Researcher: The target is a glutaredoxin from Eubacteriaceae: MKAENVKLYTWPTCPFCNRAKRLLDELEIPFIDHDIWGKDDEKAALIERTGQTTVPYVFFGDHFIGGCDDLVAMAEAGDIEK

The starting minibinder is: MKSFRDIRDLEELTAFIMAEFDEVLDEMEEVLDSREMEKIQEKYEALMEASRDDPEALFKAMVLFLEGLRELVRRARR

A model of the two together, with the target as the first chain:
């Protein structure tokens, strides 16, 4: 899958969010980080949109990848195109 | 380790704890599956939300969660 227009929705003190960001950095994939800590309406909208209740929310463009473990699994499978 | 009452001290302690999380998370991936990891993430987020209005309480929640993860790893290696 092509890693274009990558966006993360994160909490600043979330270790899983940091893990996802470090992976993208290691792969040299640029991303935008949206800090949604304390923004209940934004988190509720993401839950509604994705069905996922935990941060990070990882998107390649409009395509929802999942969270940290989903991104790691994709990377380990070689499924991420730069 | 510096006092929790200085905001700069809290930021330094937070950075230290995040590095400790990285090590523990690596160990957890060796012993837990993705379903177990998801449940742990849910517990952590609930704890952070319960503490979100108090930076010192939030830091203590992070410490408690880190210790819980370390205990899970120890039990899994038994």

Modeller: All structures and outcomes here are computed predictions, not laboratory measurements.

Researcher: What happens with F21H+D26Q+E49L+R52P on the binder?

Modeller: It is predicted to bind far worse, so the starting design remains the current lead. In that design, F21 and E49 rest against target P15 and W11, while D26 and R52 form salt bridges with target R19 and D40. The edits remove both charge pairs, and proline restricts the loop's backbone. No reliable pose emerges, so the damage cannot be assigned to one edit.

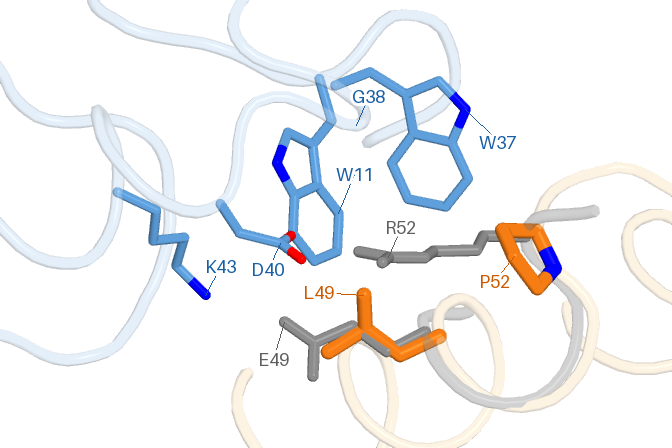
R52P and E49L near target W11, W37 and D40, with old side chains gray, new ones orange and target residues blue. Dashes in these pictures mark polar contacts in a single prediction; some don't hold up in repeat predictions, and the text doesn't count them.

Researcher: And T14Q, in the first helix?

Modeller: That is predicted to be neutral and is not kept. Binder T14 has no lasting contact, whereas glutamine hydrogen-bonds to the backbone of target P12. Meanwhile binder Q41 loses its hold on target T54, which may offset the new bond.

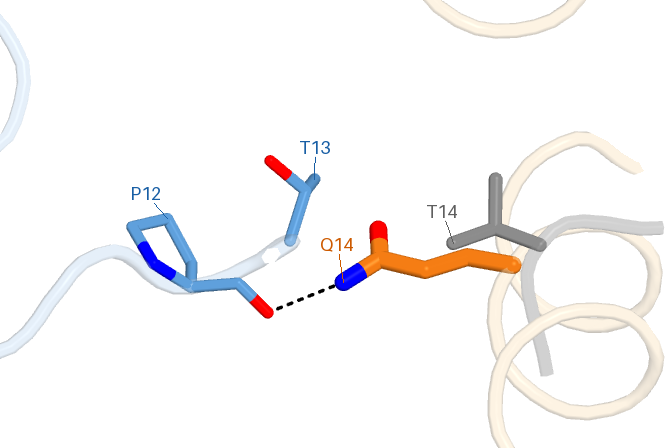
T14Q beside target P12 and T13.

Researcher: How does L25G+E42A+E45S+M48Q fare?

Modeller: A large predicted loss, with no dependable pose. In the current lead, L25 covers target P15, F16 and R19, and M48 lies against target W11 and W37. E45 touches target W11 and T54, pairs with K43 and hydrogen-bonds to the V55 backbone; E42 contributes little contact. Smaller or more polar replacements probably strip away packing from both helices.

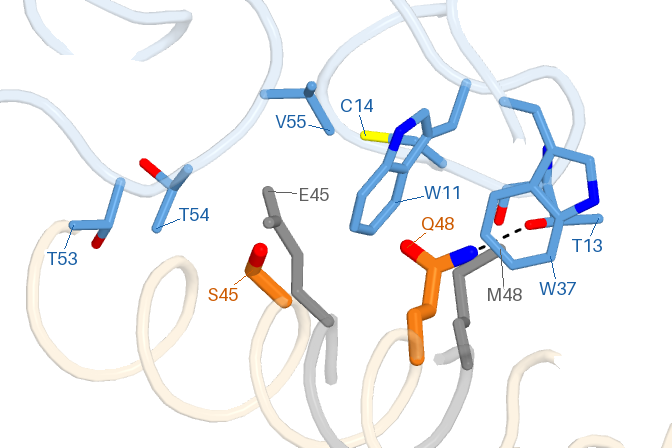
E45S and M48Q with target W11, W37, T54 and V55.

Researcher: What about D22W+L25V+M48N?

Modeller: These are expected to hurt badly, and the binder cannot be placed with confidence. D22W gives up a salt bridge to target R22. Valine at 25 and asparagine at 48 are shorter than the residues they replace and may fall short of the target's rings.

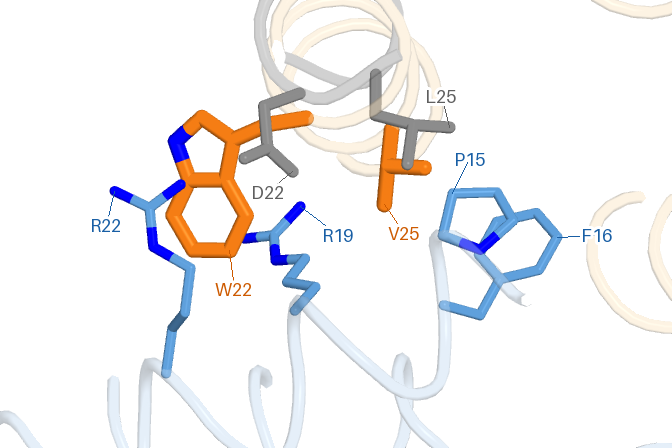
L25V and D22W with target P15, F16, R19 and R22.

Researcher: What does E29T+E45Q do?

Modeller: This candidate is predicted to bind better and becomes the current lead. Binder Q45 keeps glutamate's contacts with target W11 and T54 and its hydrogen bond to the V55 backbone, and now also nestles against V55. A neutral amide may be easier to bury there than a charge. The gain comes despite losing salt bridges from 45 to target K43 and from 29 to target R19, which T29 only grazes, plus binder Q41's hydrogen bond to target T54. Neither edit can be credited separately.

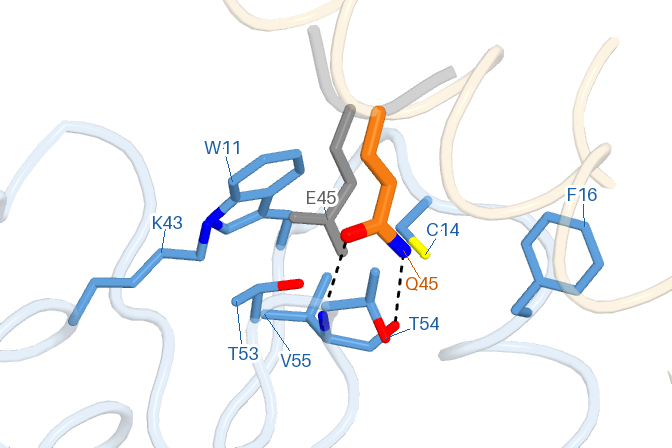
E45Q among target W11, K43, T54 and V55.

Researcher: And L25F by itself?

Modeller: No real change is predicted, so leucine stays. Binder L25 sits against target P15 and F16. Phenylalanine gives up P15 but reaches R19, C68, D69 and V72, and binder F21 gains target F16. Touching more of the target brings no evident advantage here.

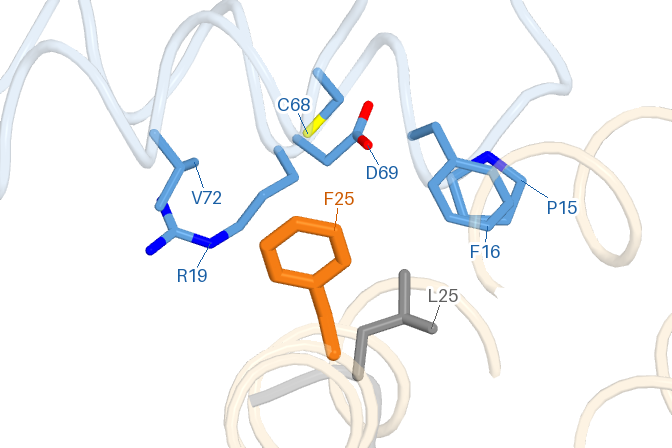
L25F with target P15, F16, C68, D69 and V72.

Researcher: How about T29F+Y44H+M62N+R78Q?

Modeller: The set is predicted to be beneficial, and all of it enters the current lead. Binder F29 lies against target F16, C68, D69 and V72, a largely nonpolar patch that suits a ring and that threonine did not reach. H44 keeps tyrosine's contact with target P15 but loses its hydrogen bond to the T13 backbone. N62 now supplies such a bond, where methionine only touched T13, and also meets P15. Position 78 stays off the interface. Elsewhere, binder M28, M37 and E42 engage target F16, D69 and T53, respectively. Which edit matters most is unresolved.

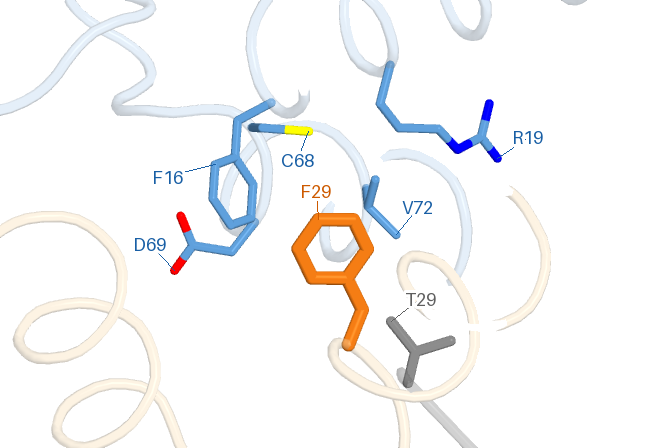
T29F with target F16, R19, C68, D69 and V72.

Researcher: What follows from L25R+E42A?

Modeller: It is predicted to bind much worse. Binder R25 leaves target F16 for N18 and R19 and brings positive charge near target R22, a likely source of repulsion. A42 loses glutamate's hydrogen bond to target T53 and its contact with T54. The pose shifts, and binder F29 slips off target D69 and V72.

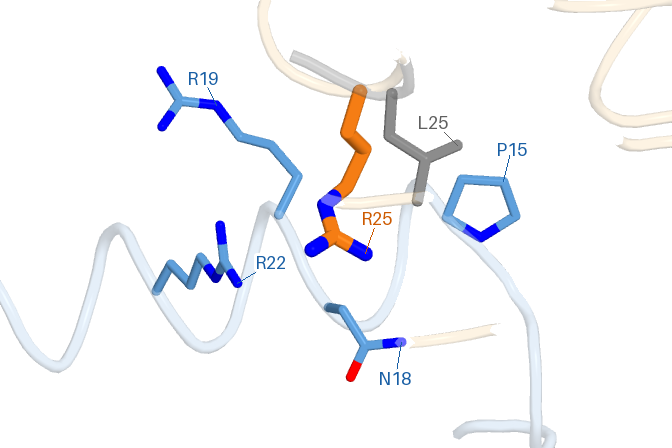
L25R with target P15, N18, R19 and R22, the old binder overlaid on the new pose.

Researcher: And L25R+D26T+M37G?

Modeller: A large predicted loss, without a trustworthy pose. The edits put a positive charge in place of the leucine on target P15 and F16, remove the acid paired with target R19, and delete the side chain touching target D69. Arginine at 25 plausibly suits this arginine-bearing face poorly, though it never appears alone.

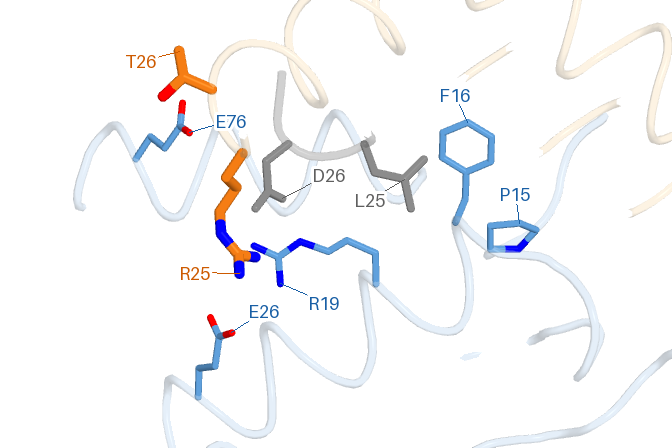
L25R and D26T near target P15, F16 and R19, the variant overlaid on the earlier design's pose.

Researcher: What is the prediction for L25Y+M28L+F29E+F65W?

Modeller: They are expected to hurt. Binder Y25 retains target P15 and F16, but L28 and W65 both lose the contact their predecessors make with F16. E29 abandons phenylalanine's patch for a salt bridge with target R19, and sits near the like-charged target D69. Uncovering F16 probably costs more than the salt bridge returns.

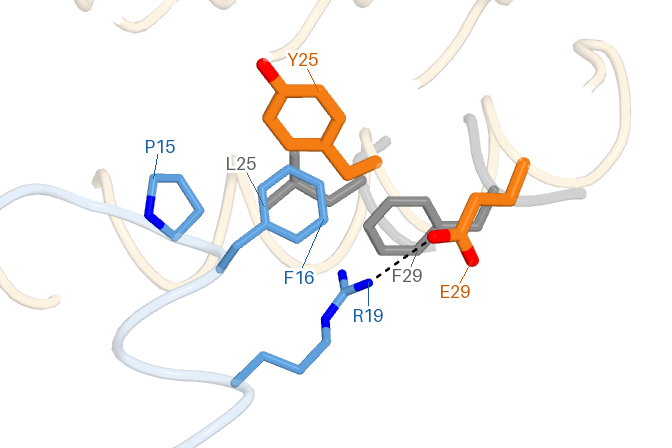
F29E and L25Y with target P15, F16 and R19, the old binder overlaid on the new pose.

Researcher: And D22W+D26K+Q41V?

Modeller: That combination is predicted to be deleterious. Binder W22 leans on target R19 and R22 but cannot replace aspartate's salt bridge, and K26 hardly reaches R19. V41 preserves glutamine's contacts with target F16 and T54, so the lost acids are the likelier cause. Hydrogen bonds from binder E42 and N62 also disappear.

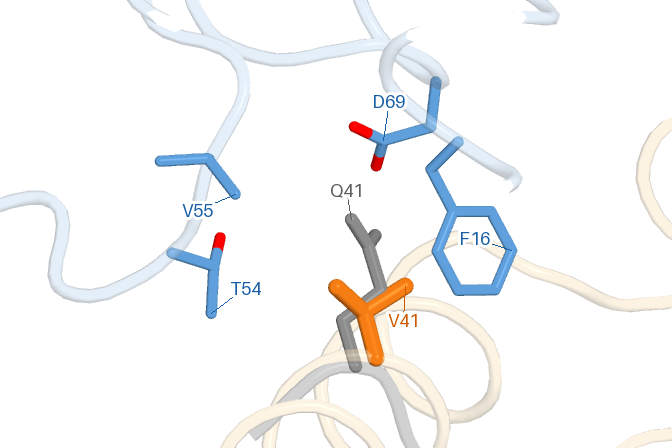
Q41V with target F16, T54, V55 and D69.

Researcher: How does M28R+E49G+R52W+L58F come out?

Modeller: It is predicted to bind far worse, and its placement is uncertain. In the current lead, M28 touches target F16, E49 and R52 each combine a tryptophan contact with a salt bridge, to target K43 and D40 respectively, and L58 meets target T13 and W37. Both charge pairs go, and the larger rings may not fit.

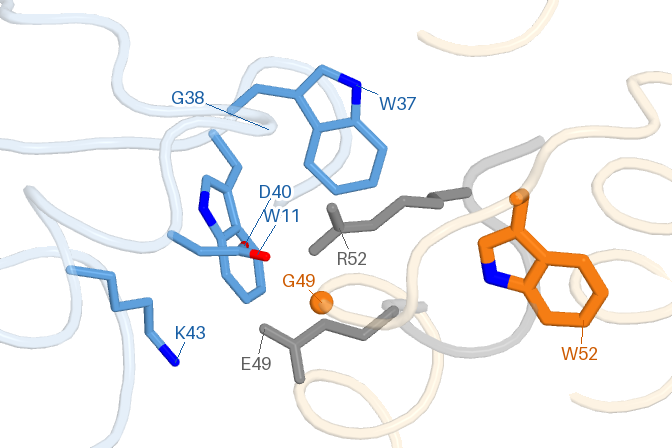
R52W and E49G with target W11, W37, D40 and K43.

Researcher: What about F29L+Q41Y+M48F+E49W?

Modeller: The predicted loss is large, with no credible pose to inspect. The binder trades away its ring at 29, while bulky aromatics replace flexible side chains beside target F16, T54 and W11. Crowding is a possible explanation.

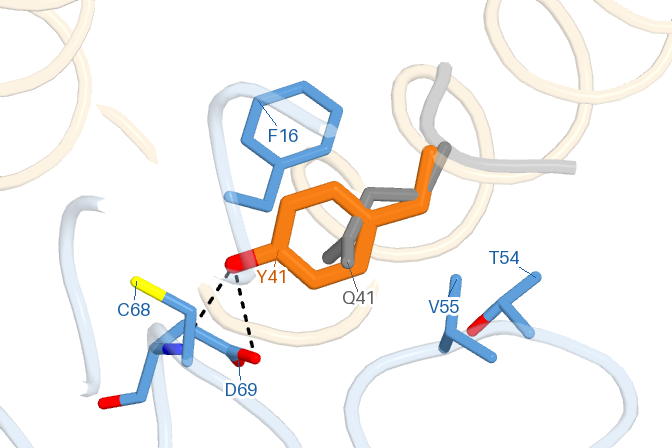
Q41Y with target F16, T54, V55, C68 and D69.

Researcher: And M48L alone?

Modeller: A predicted gain, and it joins the current lead. Binder M48 touches target W11, T13 and C14; leucine keeps W11 and C14 and exchanges T13 for W37. Its compact, branched shape may fit the two tryptophans better. Binder F65 also gains target P15, although binder E49 loses its salt bridge to target K43.

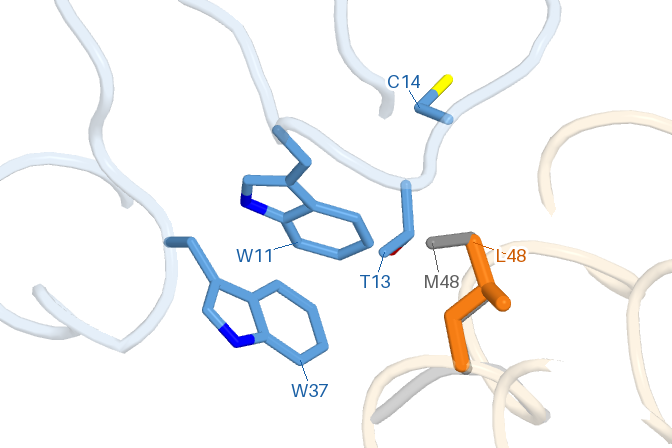
M48L among target W11, T13, C14 and W37.

Researcher: What does S34G+L58V+L64A give?

Modeller: These are expected to help, and all are carried into the current lead. Binder position 58 switches from target W37 to T13 as leucine becomes valine. Positions 34 and 64 make no lasting target contact before or after, so the contacts do not clearly explain the gain.

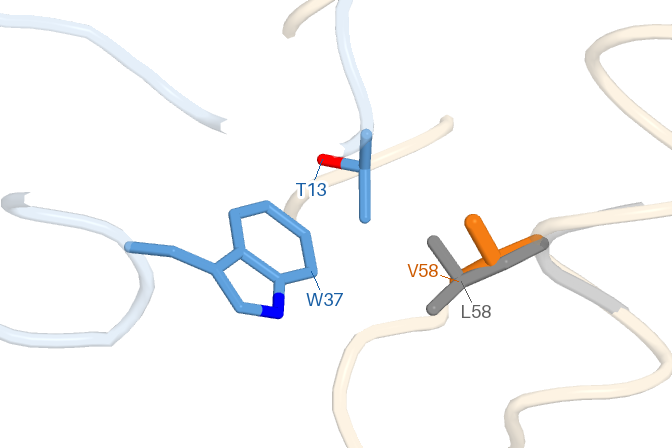
L58V with target T13 and W37.

Researcher: And F29E+E42R+Q45H?

Modeller: It is predicted to bind much worse. Binder E29 trades the patch around target F16 for a salt bridge to R19, with target E76's like charge nearby. R42 loses the hydrogen bond to target T53 and only skims T54. H45 keeps the bond to the target V55 backbone but loses packing against C14 and V55. Each site gives something up, which probably adds together.

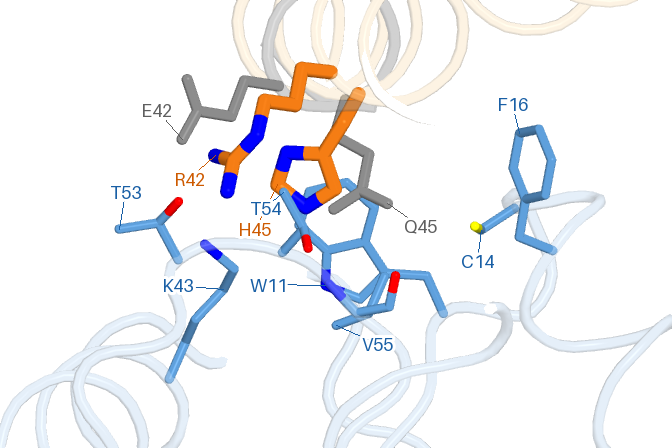
Q45H and E42R with target W11, T53, T54 and V55.

Researcher: What about V63A?

Modeller: It is predicted to be neutral and is not adopted. Neither side chain at binder position 63 has a lasting contact with the target.

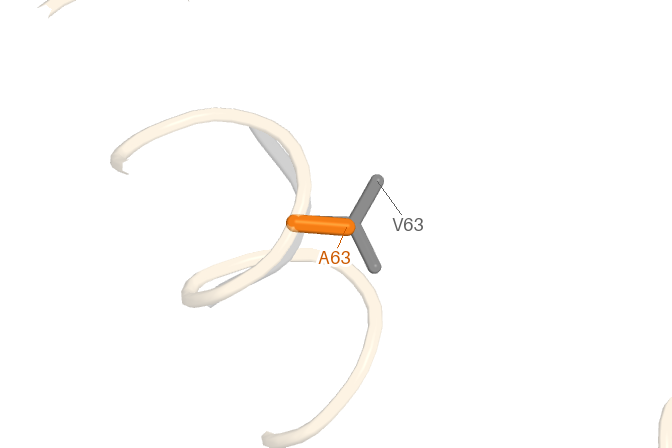
V63A, with no target residue close enough to be drawn.

Researcher: Which design comes out best overall?

Modeller: The one carrying E29F+S34G+Y44H+E45Q+M48L+L58V+M62N+L64A+R78Q. It is predicted to bind far better than the start, with a confidently modelled interface.

Its sequence is: MKSFRDIRDLEELTAFIMAEFDEVLDEMFEVLDGREMEKIQEKHQALLEASRDDPEAVFKANVAFLEGLRELVRRARQ

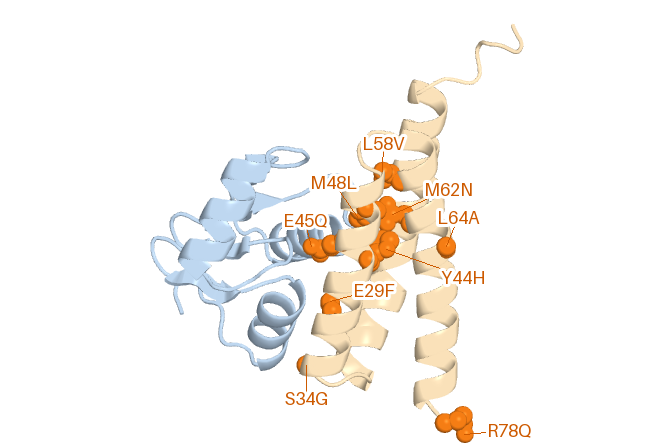
The final complex, with the target pale blue, the binder pale orange and side chains that differ from the start as orange spheres.

Researcher: What does this target want from a binder?

Modeller: The predictions favor nonpolar cover over target P15 and F16, from binder M18, F21, L25, M28 and F65, with an aromatic at 29 extending to target C68 and V72. At the target's W11 and W37, they favor leucine at binder 48, the only gain traced to a single edit.

Polar side chains suit the target's exposed backbone and threonines: binder Q45 bonds to target V55, N62 to T13 and E42 to T53, while Q41 lies against target F16 and T54. At the edges, acids at binder 22 and 26 meet target R22 and R19, and binder R52 meets target D40.

They disfavor positive charge at binder 25 or 26, glutamate in place of F29, small or polar residues at 48, and added aromatic bulk at 41, 48, 49 and 52. Those warnings come from combined edits, so each is less certain on its own.